# A nanobody against a Mesorhizobium BppU domain protein

The starting design was a nanobody of 117 residues, sitting with all three of its CDR loops against the strands of its target, a BppU N-terminal domain-containing protein from Mesorhizobium.

Target sequence: MTCVVYVDNTNLIEVVGLKSAIEGSFVNDADVSVTVKDAEGTNVSGQTWPATLTYVTASEGNYRGIIEDDVALTAGTTYYAHIDANAGANRIGHWEFAFVARTRRAT

Starting nanobody: EVQLVESGGGLVQPGGSLRLSCAASGGTFSYGLIGWFRQAPGKEREFVAAIFMNNGKAAYADSVKGRFTISADNSKNTAYLQMNSLKPEDTAVYYCAKYSGGDPYDWGQGTLVTVSS

Numbering runs sequentially along each chain, without an antibody scheme. In CDR1, Tyr31 lay against target Lys37, His82 and Glu96, while Leu33 covered target Ile92, Gly93 and His94. The binder's Phe47, Phe52 and Tyr99 also gathered around Ile92. Binder Asn54 hydrogen-bonded to target Thr35 and Lys37, and binder Gly101 paired its backbone with that of His94.

All structures and binding effects here were computed, and only experiments could confirm them. Each candidate carried changes to the baseline, the best nanobody up to that point.

## CDR1 and the surface around target Lys37

The first candidate changed tyrosine 31 to phenylalanine and alanine 58 to glycine. Tyr31 had rested on the Lys37 patch, and Ala58 had grazed target Asn86. The pair was predicted to strengthen binding and became the baseline. Phe31 lay against target Lys37, Gly41 and His82, with backbone hydrogen bonds to His82 and His94, while Gly58 made no lasting contact. Losing the hydroxyl may have let CDR1 settle better, though either change could have been responsible.

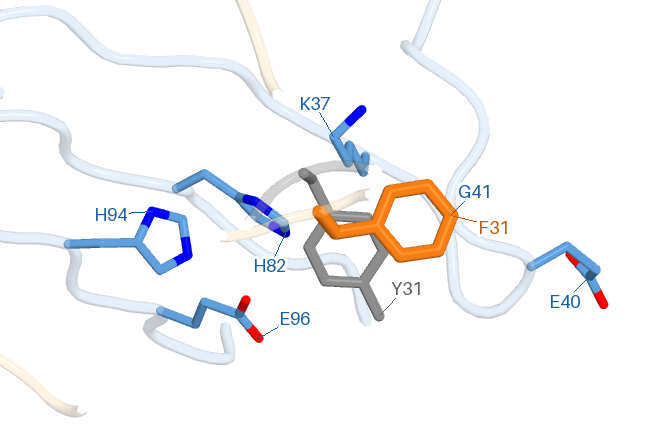
Tyrosine 31 to phenylalanine near target Lys37, His82 and His94, with the old side chain gray, the new one orange and target residues blue. Dashes in these pictures mark polar contacts in a single prediction; the description keeps to bonds found in a majority of the models.

Next came phenylalanine 31 to tryptophan, on that same patch, with glycine 32 to leucine, where the glycine had brushed target His94. Expected affinity fell sharply. Trp31 kept the packing and hydrogen-bonded to target Glu96, but its backbone bond to His82 disappeared, as did binder Asn54's bond to Lys37. Leu32 found no stable partner. The added bulk perhaps displaced neighboring loops.

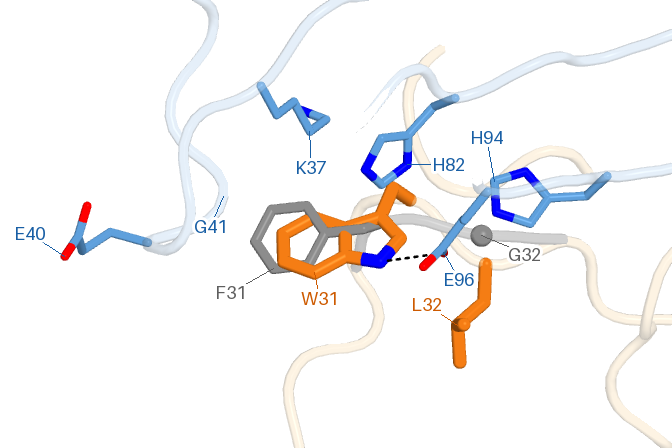
Phenylalanine 31 to tryptophan and glycine 32 to leucine, near target Lys37, His82 and Glu96.

Phenylalanine 31 to tyrosine was then paired with alanine 59 to leucine, at a site lightly touching target Asn86, Ala89 and Ile92. This was predicted to weaken binding. Tyr31 regained Glu96 but lacked the backbone bond to His82. Leu59 met Asn86 and Ile92 while binder Phe47 lost Ile92, so the new packing may merely have replaced the old.

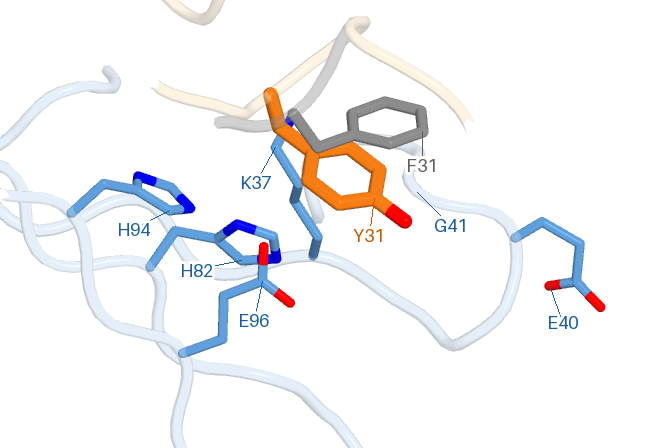
Phenylalanine 31 to tyrosine, beside target Lys37, His82 and Glu96.

## The strands carrying target Asp84 and His94

Another candidate changed asparagine 54 to glutamine and glycine 101 to methionine. In the baseline, Asn54 hydrogen-bonded to target Lys37, His82 and Asp84, and Gly101 held the backbone of His94. Predicted binding was far weaker. No reliable pose emerged, so contacts could not explain the loss.

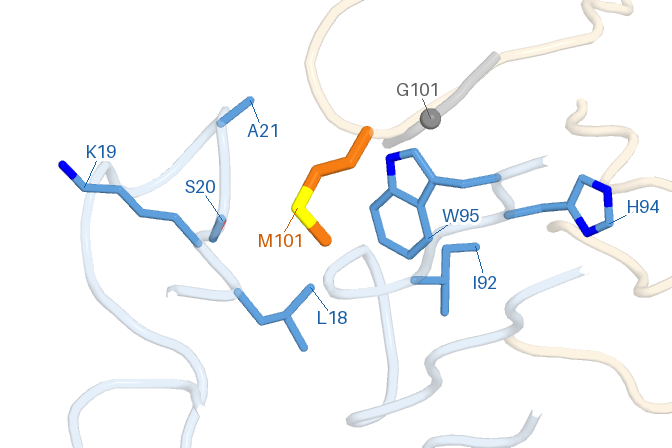
Glycine 101 to methionine, near target Ala21, His94 and Trp95.

Phenylalanine 31 to tyrosine with asparagine 54 to serine altered residues that both bonded to target His82. The combination was expected to reduce affinity. Tyr31 again lacked that bond, and Ser54 bonded only to target Asp84. Serine was probably too short to span asparagine's polar partners.

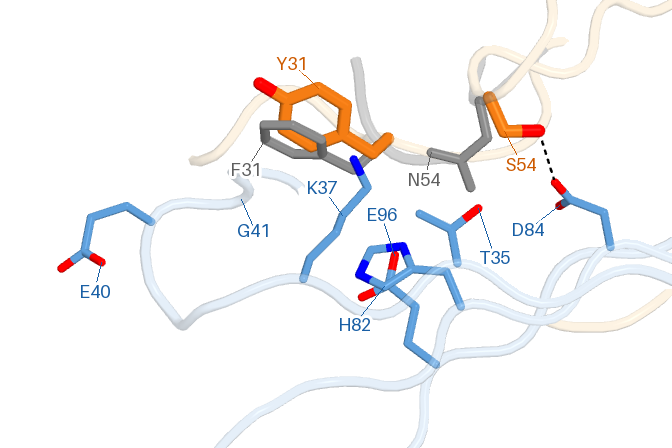
Phenylalanine 31 to tyrosine and asparagine 54 to serine, near target Lys37, His82 and Asp84.

Leucine 33 to alanine and tyrosine 99 to tryptophan replaced side chains that both leaned on target Ile92. Modelled binding weakened greatly, and the nanobody could not be placed with confidence. Alanine may have left a hollow, or tryptophan may have crowded the site.

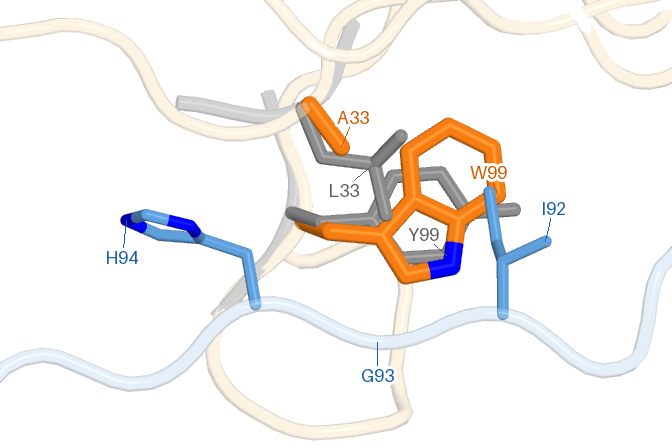
Leucine 33 to alanine and tyrosine 99 to tryptophan, beside target Ile92, Gly93 and His94.

The next candidate combined phenylalanine 31 to tyrosine, on the Lys37 patch, with glycine 32 to serine, at the edge of target His94. Affinity was expected to drop. Ser32 only skimmed His94 and Glu96, and Tyr31 lost His82 altogether. Each return to tyrosine had cost the backbone bond to His82, a plausible liability in this baseline, although another change always accompanied it.

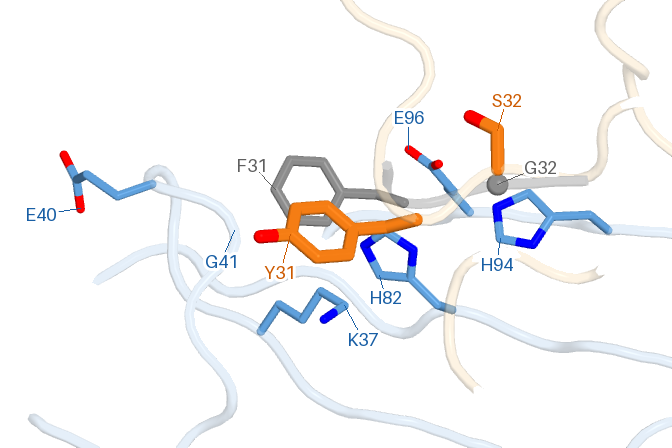
Phenylalanine 31 to tyrosine and glycine 32 to serine, near target His82, His94 and Glu96.

## Around target Ile92

Phenylalanine 52 to tyrosine came with serine 100 to glycine. Phe52 had covered target Asp84, Ala85, Asn86 and Ile92, while Ser100 had just reached His94. The changes were predicted to weaken binding substantially. Yet those contacts survived, and Tyr52 added a hydrogen bond to the backbone of Ala85. The contacts left this result unexplained.

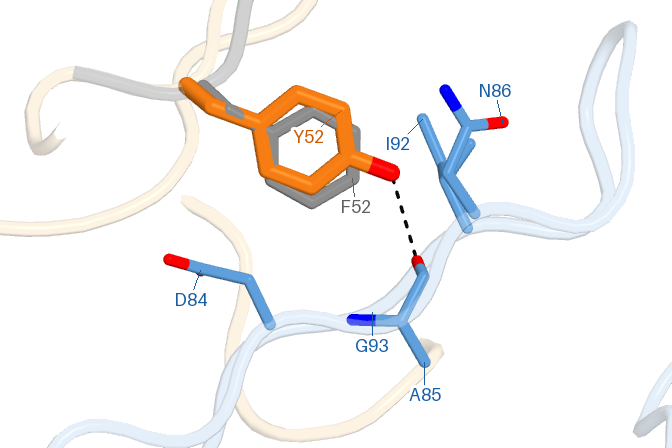
Phenylalanine 52 to tyrosine, beside target Asp84, Ala85, Asn86 and Ile92.

Phenylalanine 52 to asparagine and glycine 101 to arginine replaced that same ring and the backbone partner of target His94. A large loss of predicted affinity followed, with no dependable pose. Asparagine may have offered too little packing surface, or arginine may not have fitted where the backbones met.

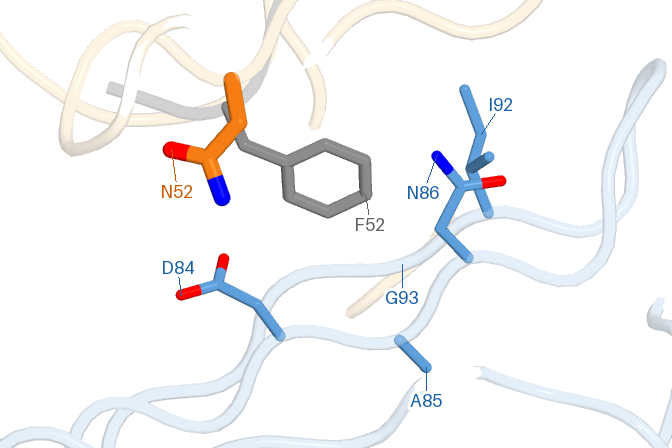
Phenylalanine 52 to asparagine, near target Asp84, Asn86 and Ile92.

Then came leucine 33 to tyrosine and glycine 102 to leucine. Leu33 had covered target Ile92 through His94, and Gly102 had grazed target Ala21, Ile92, Gly93 and Trp95. This candidate was expected to bind far more weakly. Its placement was uncertain, possibly because the larger side chains lacked room against the strand.

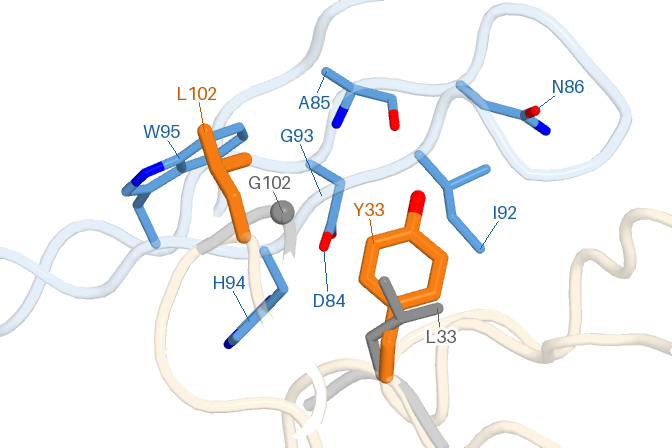
Leucine 33 to tyrosine and glycine 102 to leucine, laid onto the earlier design's pose near target Ile92, His94 and Trp95.

Phenylalanine 31 to leucine was tried with alanine 50 to tryptophan. Phe31 had engaged target Lys37, Gly41, His82 and His94, whereas Ala50 had scarcely reached Ile92. Together they were expected to enhance affinity, and both entered the baseline.

Trp50 packed against Ile92 and hydrogen-bonded to the backbone of target Ala89, while binder Phe47 lost its contacts there. Leu31 had no steady partner, but target Glu96 gained a hydrogen bond from binder Ser30 and a salt bridge from binder Lys98. Binder Asn54 also settled against Thr35. Tryptophan's broad ring and NH donor plausibly suited a hydrophobic side chain beside exposed backbone, and the smaller leucine may have let CDR1 shift. Neither change was tested alone.

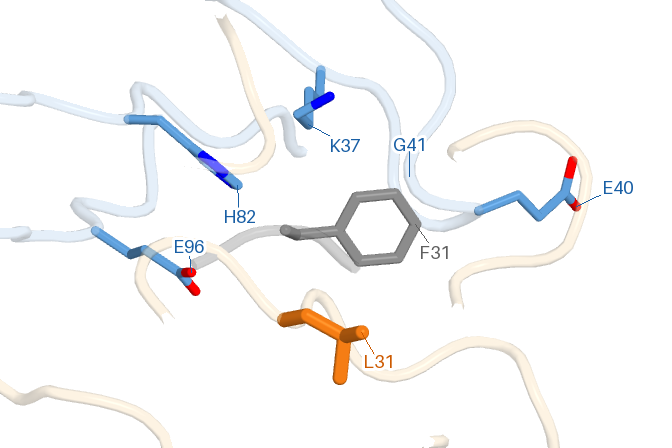
Phenylalanine 31 to leucine, near target Lys37, His82 and Glu96.

On this baseline, phenylalanine 52 to leucine accompanied asparagine 55 to alanine. Phe52 had rested on target Asp84, Asn86 and Ile92, and Asn55 had brushed target Pro50. Computed binding suffered heavily. Ala55 still brushed Pro50, but Leu52 missed Ile92, and binder Ser30 lost its bond to Glu96. Leucine apparently lacked the ring's reach.

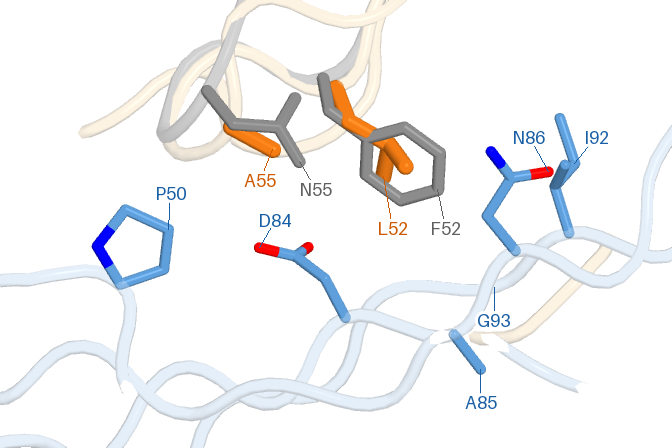
Phenylalanine 52 to leucine and asparagine 55 to alanine, near target Pro50, Asp84 and Ile92.

## The binder loops along target Ile92 to Glu96

Glycine 32 to glutamine and leucine 33 to serine followed. Gly32 had skimmed target His94 and Glu96, next to Leu33's seat on Ile92 through His94. The pair was predicted to weaken binding severely and gave no trustworthy pose. Both smaller and larger replacements for Leu33 had now fared poorly, suggesting a snug hydrophobic fit, though none was made alone.

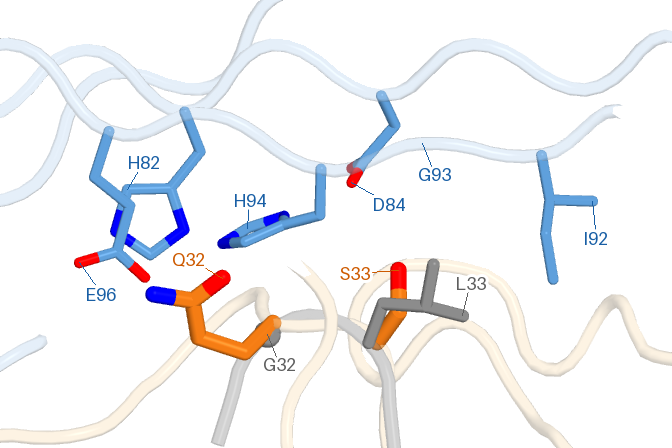
Glycine 32 to glutamine and leucine 33 to serine, laid onto the earlier design's pose near target Ile92, His94 and Glu96.

In CDR3, serine 100 to leucine and glycine 101 to tyrosine replaced a light contact and a backbone partner of target His94. Expected affinity was much lower, and the pose was unresolved. As with methionine and arginine, a large side chain at position 101 may have kept the backbones apart.

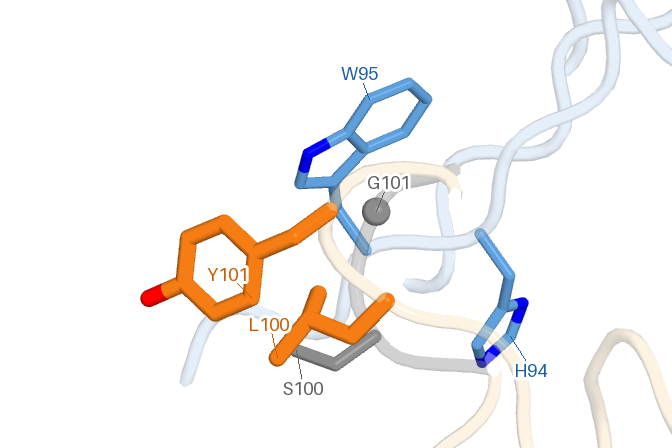
Serine 100 to leucine and glycine 101 to tyrosine, laid onto the earlier design's pose beside target His94 and Trp95.

Serine 30 to arginine was combined with phenylalanine 52 to histidine. Ser30 had bonded to target Glu96, and Phe52 had spanned Asp84, Asn86 and Ile92. These changes were expected to reduce affinity greatly. With no convincing pose, the cause stayed open, although histidine's smaller, more polar ring may have packed poorly.

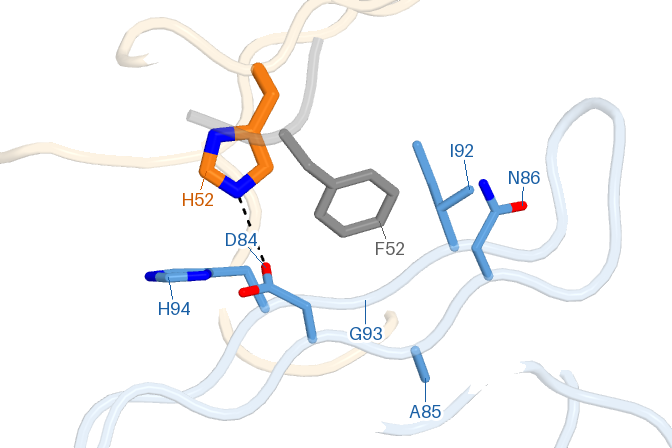
Phenylalanine 52 to histidine, near target Asp84, Asn86 and Ile92.

Leucine 31 to tyrosine came with glycine 102 to isoleucine. Leu31 had lacked a stable contact, and Gly102 had grazed target Ile92 and Gly93. The prediction was for much weaker binding. Tyr31 remained unengaged, while Ile102 packed against target Val27, Arg91, Ile92 and Trp95 and paired with the backbone of Ile92. Those contacts belonged to a different pose, suggesting that the added bulk did not fit the baseline arrangement.

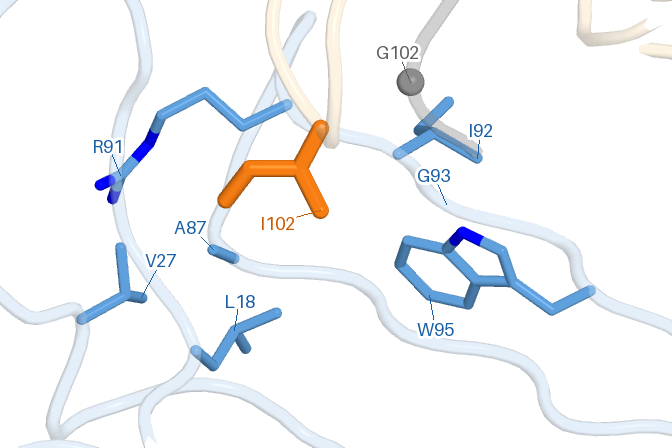
Glycine 102 to isoleucine, among target Val27, Arg91, Ile92 and Trp95.

## The whole interface

The best design carried tyrosine 31 to leucine, alanine 50 to tryptophan and alanine 58 to glycine. It was predicted to bind far more strongly than the start, with a confidently modelled interface.

Final nanobody: EVQLVESGGGLVQPGGSLRLSCAASGGTFSLGLIGWFRQAPGKEREFVAWIFMNNGKGAYADSVKGRFTISADNSKNTAYLQMNSLKPEDTAVYYCAKYSGGDPYDWGQGTLVTVSS

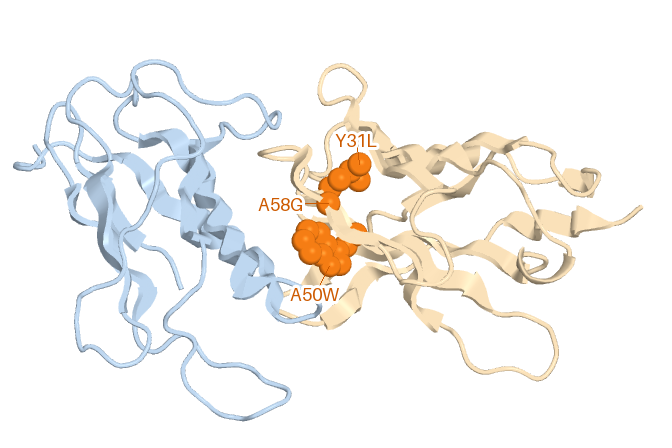
The final complex, with the target pale blue, the binder pale orange and side chains that differ from the start as orange spheres.

Against this target, the predictions favored hydrophobic cover around Ile92, supplied by binder Leu33, Trp50, Phe52 and Tyr99, with Trp50 also bonding to the backbone of target Ala89. Around that core they favored polar partners: binder Asn54 for target Lys37, His82 and Asp84, and binder Ser30 and Lys98 for target Glu96. Glycine at binder position 101 appeared to suit backbone pairing with His94, while position 31 needed no aromatic ring once Trp50 was present.

Although changes always came in pairs, the predictions consistently disfavored candidates that enlarged binder Gly32, Gly101 or Gly102, replaced Leu33, Phe52 or Asn54, or put tyrosine or tryptophan at position 31, even when a new hydrogen bond appeared.